The site on the protein export chaperone SecB from Paenibacillus posed a mixed chemical problem. Acidic side chains lay beside tyrosines, methionines and aliphatic residues, so a binder had to cover nonpolar surface without stripping water from charges and leaving them unpaired.

Target sequence: MNYDEVANEVFFKDGSLRDIYILDTDIQIWAIIFEYLESNEINYRVTIDGLITKIRDIAELLRIKREASIGVTIEYNEIDICGYLYEGSVIEFDISPIQIDSEKKIDVLMNLLKDLSRKLNKTIIITPEMTMEEVLVRVEP

Starting nanobody: QLQLVESGGGLVQAGGSMRLSCAASRNVPSNKVGWHRQAPGKQRELVAKIAGGMSRYADSVKGRFTISRDNTKNTVYLQMNSLKVEDTAVYYCAAFDNGRFGLYWGQGTQVTVSS

The predicted pose of the binder on its target:
């Protein structure tokens, strides 16, 4: 698929975000994600109610999230991939198509998702914002 | 099973205001709740979302619509001001249940803006 096709079909700029879901997971998978990011020297930050923290222990974050919102922002090749620690059966991120403004940006994002899918042995999907019935991209391990 | 019931729709003149309500049958860990609308012959579009204490709006409604949440009543509101004929649509609320990885939809409420 060429850049124009992906830009128009997946990363179209309509003022909305794109949701990214890692399927069949739980909150403990975040520990593996943190390890992956650190091993690959990928910058990220964890926030508690918007304030940056150094806390990475999942058990401690689980205690804190009972009273606060915990976010994880991955900064990769000038793309902000914004995640949230929720208990549930998926791990969830969003991105802004405005930041996906070149073929290189599409390639680096898609390669990151492929690596992560393989590392976790989990399917990753990209959907329009809050529209899970429309799977725009499916990445299999 | 989560149920969502919209109310508050109806007929309003352009320039007027209207408030929609979306009542949930229980307080689920609804991390994301959104208002979508569908005008005749058009695809459904997200107009407002509230997630993790943050609100987002479609460009066409920014500055005119406000989404808010009252967790004590398990209810999400959409305040619509300065209404335009173009805002005429069926409005649906949707709540994300990340425990079941599913989106639950209300049945919709008609909003009609007359000139």
């Amino acid at each position: 698929m060429n850049y124009d096709e992906v830009a128009n079909e997946v990363f179209f700029k309509d003022g909305s975000l794109r949701d990214i879901y890692i399927l069949d997971t739980d909150i403990q998978i975040w520990a593996i994600i943190f390890e992956y990011l650190e091993s690959n020297e990928i910058n990220y930050r964890v926030t508690i109610d918007g304030l940056i923290t150094k806390i990475r222990d999942i058990a401690e974050l689980l205690r804190i999230k009972r009273e606060a919102s915990i976010g994880v922002t991955i900064e990769y090749n000038e793309i902000d991939i914004c995640g949230y620690l929720y208990e549930g059966s998926v791990i969830e991120f969003d991105i802004s198509p405005i930041q996906i403004d070149s073929e290189k940006k599409i390639d680096v994002l898609m390669n990151l998702l492929k690596d992560l899918s393989r590392k976790l042995n989990k399917t990753i999907i990209i959907t329009p914002e809050m529209t899970m019935e429309e799977v725009l991209v499916r990445v299999e391990p | 099973q989560l149920q969502l019931v919209e109310s508050g729709g109806g007929l309003v003149q352009a320039g007027g205001s209207m408030r929609l309500s979306c009542a949930a049958s229980r307080n689920v860990p609804s991390n994301k709740v959104g208002w979508h609308r569908q005008a005749p012959g058009k695809q459904r579009e997200l107009v407002a979302k509230i997630a993790g204490g943050m609100s987002r709006y479609a460009d066409s409604v920014k500055g005119r619509f406000t989404i808010s949440r009252d967790n004590t009543k398990n209810t999400v509101y959409l305040q619509m001001n300065s209404l335009k004929v173009e805002d005429t649509a069926v409005y649906y609320c949707a709540a994300f249940d990340n425990g079941r990885f599913g989106l639950y939809w209300g049945q919709g409420t008609q909003v009609t803006v007359s000139s």

Every structure and binding effect here was computed by a predictive model, and none was measured. Numbering is sequential along each chain and follows no antibody scheme.

In the starting design, binder Lys32, Lys49 and Arg56 formed salt bridges with target acids, while Phe96, Phe101 and Leu103 of the CDR3 loop lay around target Met132. Each variant was made from the best design so far and compared with it.

## Variant 1: Phe101Leu

Binder Phe101 rested against target Tyr21, Leu23, Val90, Ile125 and Met132. Replacing it with leucine had a strongly negative predicted effect, and no reliable complex emerged. Leucine is also hydrophobic, but probably could not span this broad patch.

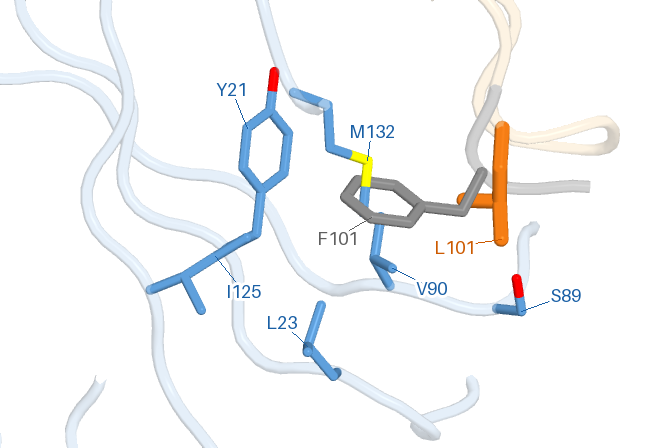
Phe101Leu with the old side chain gray, the new one orange and target residues, including Tyr21, Leu23 and Val90, blue. Only one of the repeated predictions is pictured each time, with dashes for its possible hydrogen bonds; some don't hold up in repeat predictions, and the text doesn't count them.

## Variant 2: Lys49His/Arg56Leu/Phe96Met

Lys49 and Arg56 in CDR2 both paired with target Glu129, and binder Phe96 touched target Tyr21 and Met132. The predicted effect was strongly negative, leaving the binder's placement uncertain. Lost charge pairing, the lost ring or both could have been responsible.

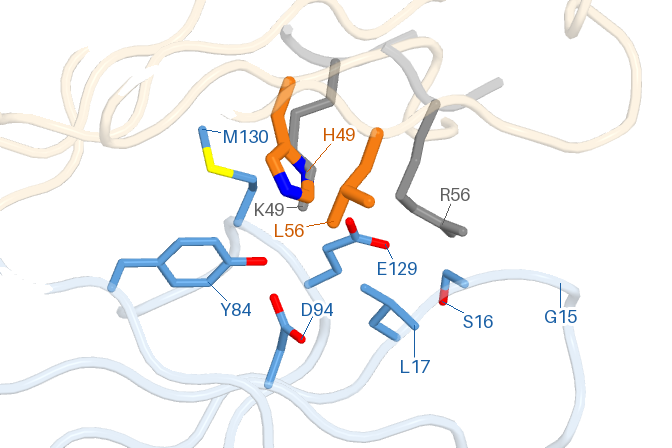
Arg56Leu and Lys49His beside target Leu17, Asp94 and Glu129.

## Variant 3: Gly53Asp

Gly53 in CDR2 had no lasting contact with the target. Aspartate gave a positive predicted effect and was carried forward. It sat near target Asp49, a like charge, so its own contacts did not explain the gain. The benefit may have been indirect: binder His36 gained a hydrogen bond to the backbone of target Met130, and binder Asn98 took over from Asn31 against target Tyr86.

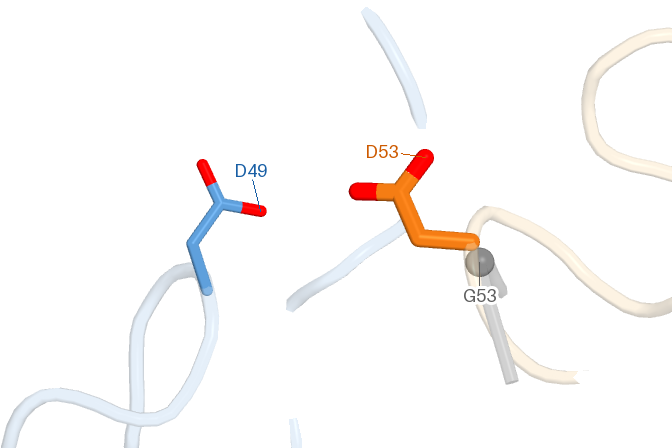
Gly53Asp near target Asp49.

## Variant 4: Pro29Lys

Pro29 in CDR1 made no consistent target contact. With lysine there, the predicted effect was negative. The new residue only grazed target Arg66, and binder His36 lost its hydrogen bond. Lysine may have given up proline's rigidity without finding a useful partner.

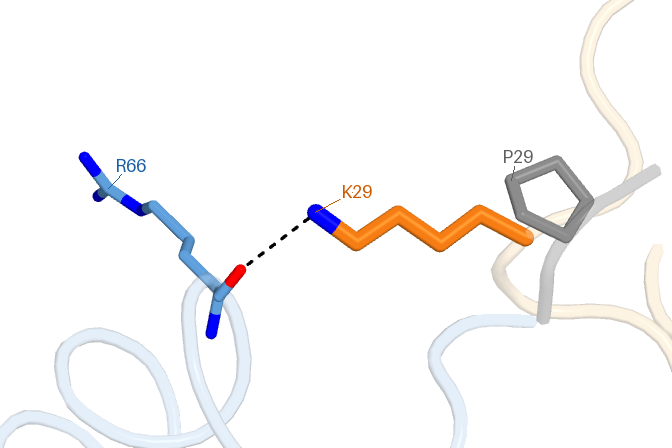
Pro29Lys near target Arg66.

## Variant 5: Gly34Leu

Gly34 in CDR1 lay just within reach of target Met130. The replacement had a strongly negative predicted effect, and the binder could not be placed with confidence. Glycine has no side chain, so it probably left room that the interface needed.

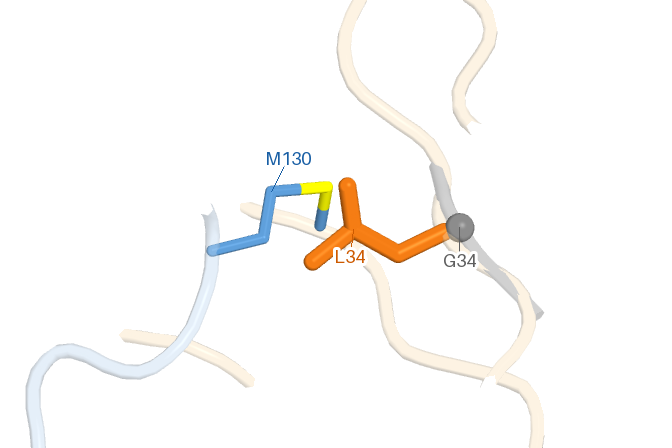
Gly34Leu laid onto the earlier design's pose, with target Met130.

## Variant 6: Phe96Leu/Phe101Met/Leu103Ile

All three original CDR3 residues touched target Met132, and both rings also met target Tyr21 and Val90. A large negative effect was predicted, with no dependable binding geometry. All the replacements were nonpolar, which suggested that shape mattered as well as hydrophobicity.

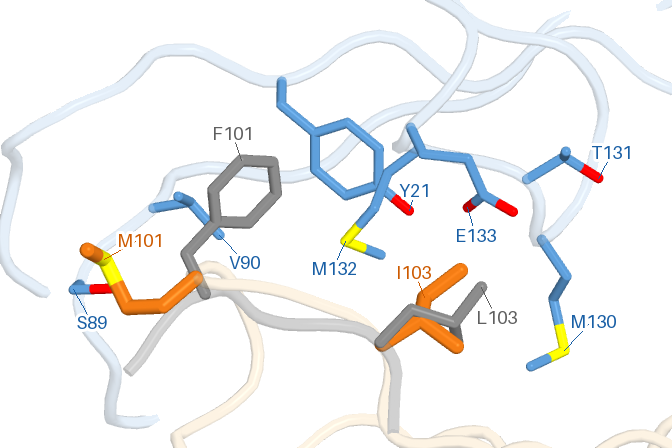
Phe101Met and Leu103Ile laid onto the earlier design's pose, with target Tyr21, Val90 and Met132.

## Variant 7: Phe101Leu/Gly102Ser/Leu103Trp

Binder Phe101 covered the hydrophobic patch, Gly102 brushed target Met132, and binder Leu103 lay on target Met130 and Met132. The predicted effect was strongly negative, and no clear pose resulted. Phe101Leu had already been damaging alone, so little could be inferred about its companions.

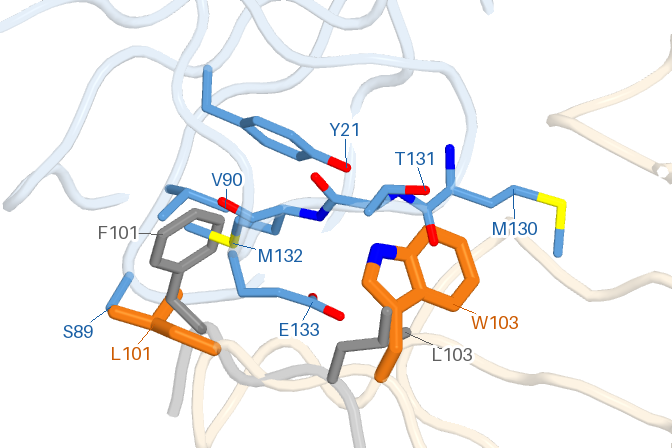
Phe101Leu and Leu103Trp with target Tyr21, Met130 and Met132.

## Variant 8: Gly34Leu/Arg56Gln/Phe101Leu

Binder Gly34 bordered target Met130, binder Arg56 reached target Gly15, Leu17 and Glu129, and binder Phe101 occupied the hydrophobic patch. Replacing them had a strongly negative predicted effect and left the complex unresolved. Two of the replacements had been harmful singly, which obscured the role of glutamine.

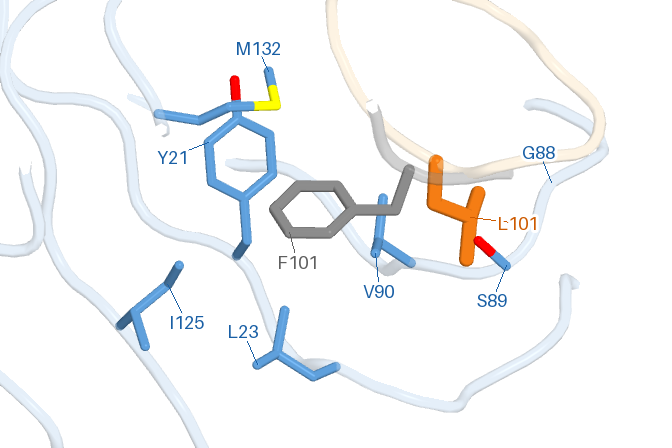
Phe101Leu laid onto the earlier design's pose, with target Tyr21, Leu23 and Ile125.

## Variant 9: Gly34Phe/Arg56Ser/Ala94Leu

Binder Gly34 and Ala94 both lightly touched target Met130, while binder Arg56 paired with target Glu129. The predicted effect was strongly negative, with no trustworthy pose. Crowding around the methionine and loss of the salt bridge were both plausible causes.

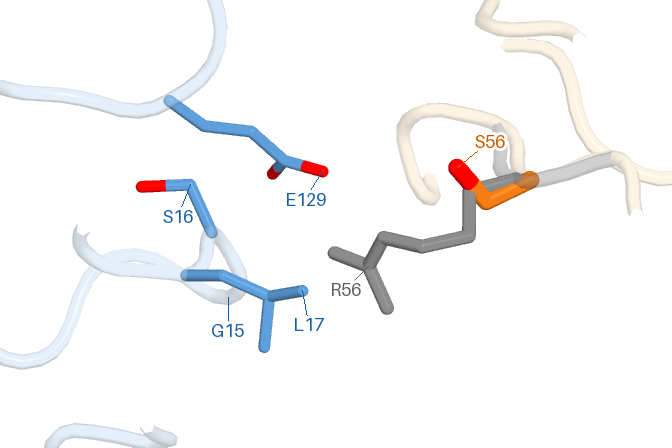
Arg56Ser laid onto the earlier design's pose, with target Gly15, Leu17 and Glu129.

## Variant 10: Ser30Asp/Arg100Leu/Leu103Phe

Ser30 in CDR1 had no regular partner. In CDR3, Arg100 skimmed target Ser89, and Leu103 contacted target Met130 and Met132. The predicted effect was positive, and all three replacements joined Asp53 in the best design so far.

Binder Asp30 formed a salt bridge with target Lys65, rested on target Tyr86 and hydrogen-bonded to the backbone of target Glu87. Binder Phe103 kept both methionine contacts and added target Thr131, whereas binder Leu100 had no stable contact. The charge pair and wider packing were likely contributors, though neither was tested alone here.

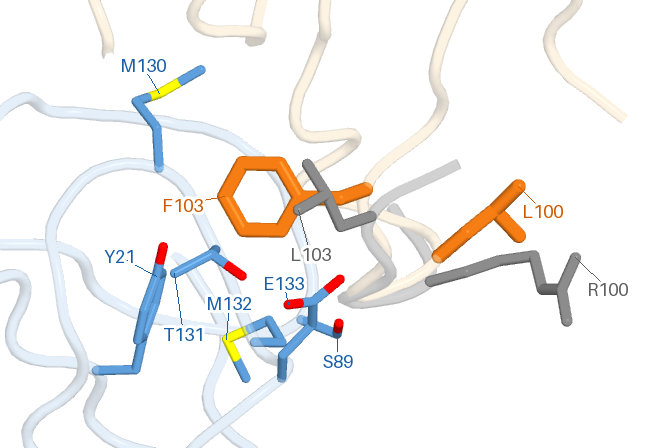
Leu103Phe and Arg100Leu with target Ser89, Met130, Thr131 and Met132.

## Variant 11: Met54Ile/Ala94Leu/Phe103Tyr

Binder Met54 and Ala94 made glancing contact with target Tyr84 and Met130, respectively, and binder Phe103 covered target Met130 through Met132. The combination had a strongly negative predicted effect and no credible pose. Added bulk at position 94 or a hydroxyl against nonpolar surface might have been the cause, but branching at position 54 could not be excluded.

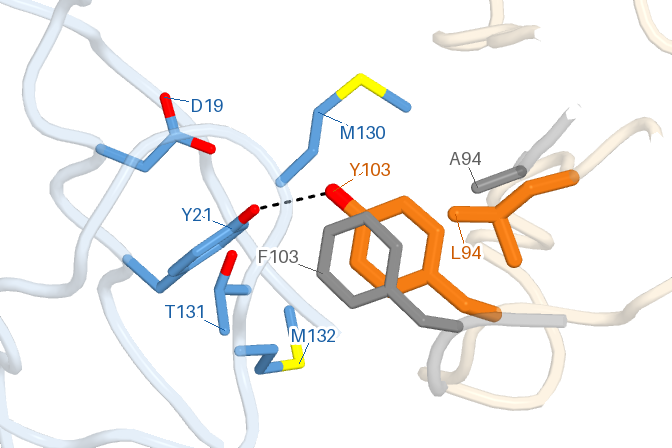
Phe103Tyr and Ala94Leu with target Tyr21, Met130 and Met132.

## Variant 12: Gly52Leu

Gly52 in CDR2 scarcely reached target Ser69 and Tyr86. The predicted effect of leucine was about neutral, and it was not kept. It packed against both residues, but neighboring binder Asp53 lost its hold on target Ser69, so gains and losses may have cancelled.

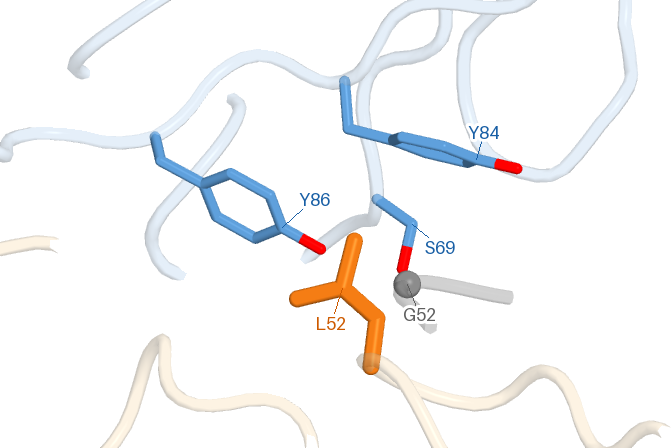
Gly52Leu with target Ser69, Tyr84 and Tyr86.

## Variant 13: Ala51Phe

Ala51 in CDR2 sat against target Tyr84. For phenylalanine, the predicted effect was negative. The ring additionally reached target Tyr86 and Glu92, but hydrogen bonds from binder Asp53 to target Ser69 and from binder Asn98 to target Gly88 disappeared. Its bulk may have displaced nearby loops.

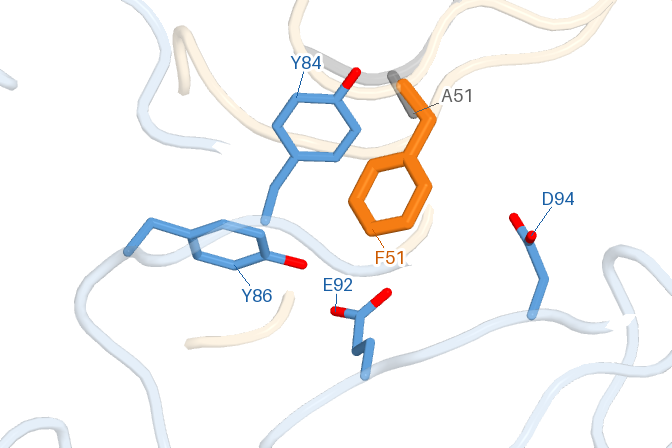
Ala51Phe with target Tyr84, Tyr86 and Glu92.

## Variant 14: Pro29Lys

Binder Pro29, now next to Asp30, still lacked a steady target partner. This time lysine had a strongly positive predicted effect and was carried forward. It hydrogen-bonded to the backbone of target Lys65 despite their like charges. Binder Gly52 and Asn98 gained hydrogen bonds to target Tyr86 and Glu87, respectively, although some other contacts were lost.

Only Ser30Asp/Arg100Leu/Leu103Phe distinguished this variant from variant 4. Binder Asp30 may have positioned the loop and offset the charge of target Lys65, allowing the same replacement to act differently.

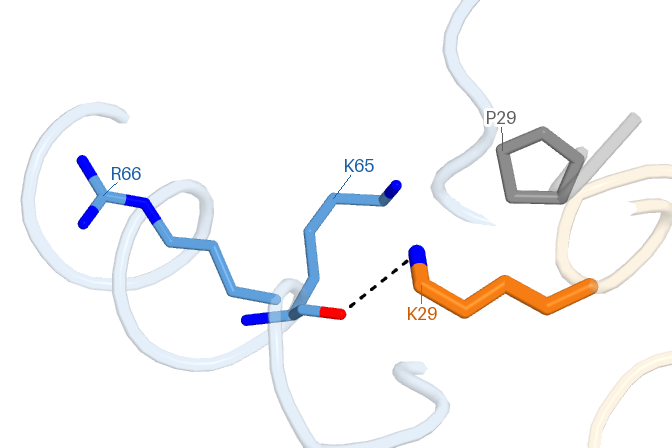
Pro29Lys with target Lys65 and Arg66.

## Variant 15: Phe103His

Binder Phe103 lay across target Met130, Thr131 and Met132. Histidine produced a large negative predicted effect. It retained both methionines and hydrogen-bonded to the backbone of target Met130, but the threonine contact and hydrogen bonds to target Glu87 and Ser89 were lost. A smaller, more polar ring probably suited this surface poorly.

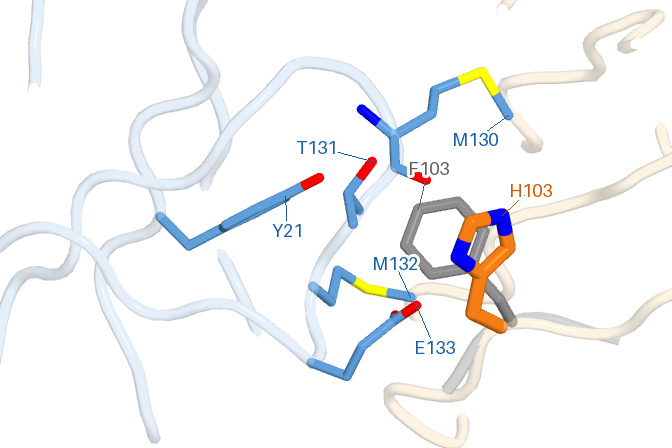
Phe103His with target Met130, Thr131 and Met132.

## Variant 16: Asn31Met/Lys49Ile/Phe96Asn

Binder Asn31 grazed target Tyr86, binder Lys49 bridged target Asp94 and Glu129, and binder Phe96 touched target Tyr21, Val90, Glu92 and Met132. The predicted effect was strongly negative. The backbone of binder Met31 hydrogen-bonded to target Tyr86, binder Ile49 merely touched target Glu129, and binder Asn96 hydrogen-bonded to target Tyr21. These contacts apparently could not make up for the lost salt bridges and aromatic packing.

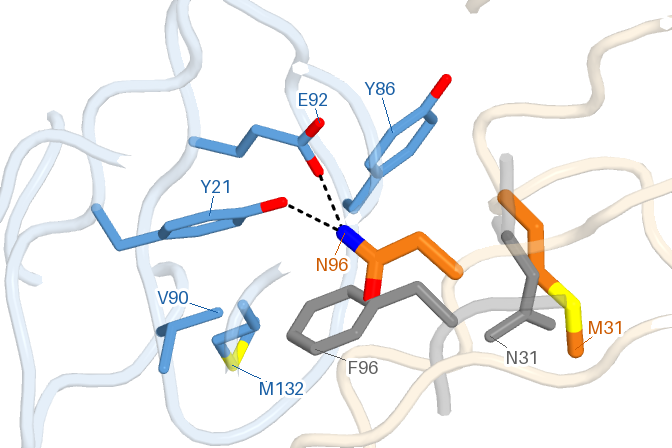
Phe96Asn and Asn31Met with target Tyr21, Tyr86 and Glu92.

## Variant 17: Phe96Val

Here binder Phe96, with the same target contacts, was replaced alone. Valine's predicted effect was strongly negative. It reached only target Met132, and binder Lys32 lost its hydrogen bond to target Tyr21. The short, branched side chain probably left the center of the interface underfilled.

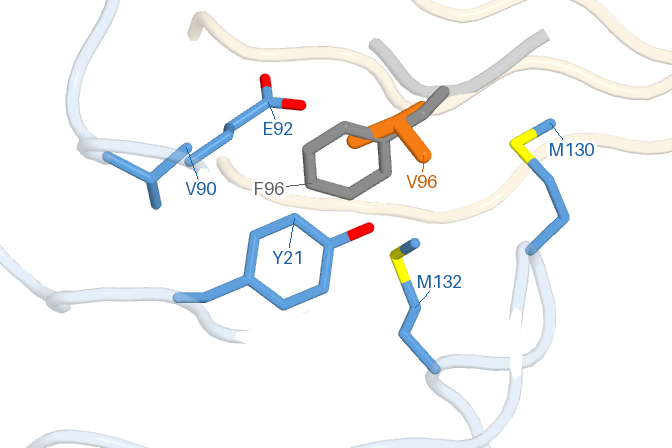
Phe96Val with target Tyr21, Val90, Glu92 and Met132.

## What the predictions favored

The best design overall was variant 14, carrying Pro29Lys/Ser30Asp/Gly53Asp/Arg100Leu/Leu103Phe. Its interface was confidently modelled and ranked far above that of the start.

Final sequence: QLQLVESGGGLVQAGGSMRLSCAASRNVKDNKVGWHRQAPGKQRELVAKIAGDMSRYADSVKGRFTISRDNTKNTVYLQMNSLKVEDTAVYYCAAFDNGLFGFYWGQGTQVTVSS

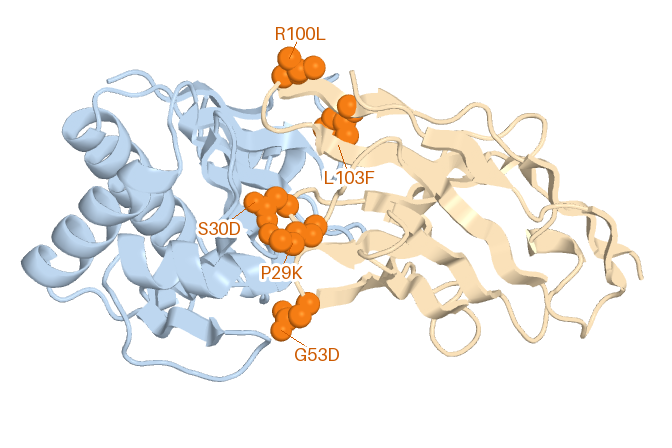
The final complex, with the target pale blue, the binder pale orange and side chains that differ from the start as orange spheres.

The predictions favored phenylalanines at binder positions 96, 101 and 103, covering the surface around target Tyr21, Val90, Met130 and Met132. Beside them, binder Lys32, Lys49 and Arg56 matched the target's acids, although none was tested singly, and the backbone of binder Asn98 and Gly99 held target Ser89. At the rim, the predictions favored aspartate at binder position 53, and lysine at 29 only in the background that included Asp30.

They disfavored smaller or more polar replacements for the three rings, and bulk at binder positions 34 and 51, possibly also 94. Removing the positive charge at 49 or 56 appeared only in unfavorable combinations. Overall, the modelled site preferred an aromatic core, basic side chains facing its acids, and small binder residues that left room for target Met130.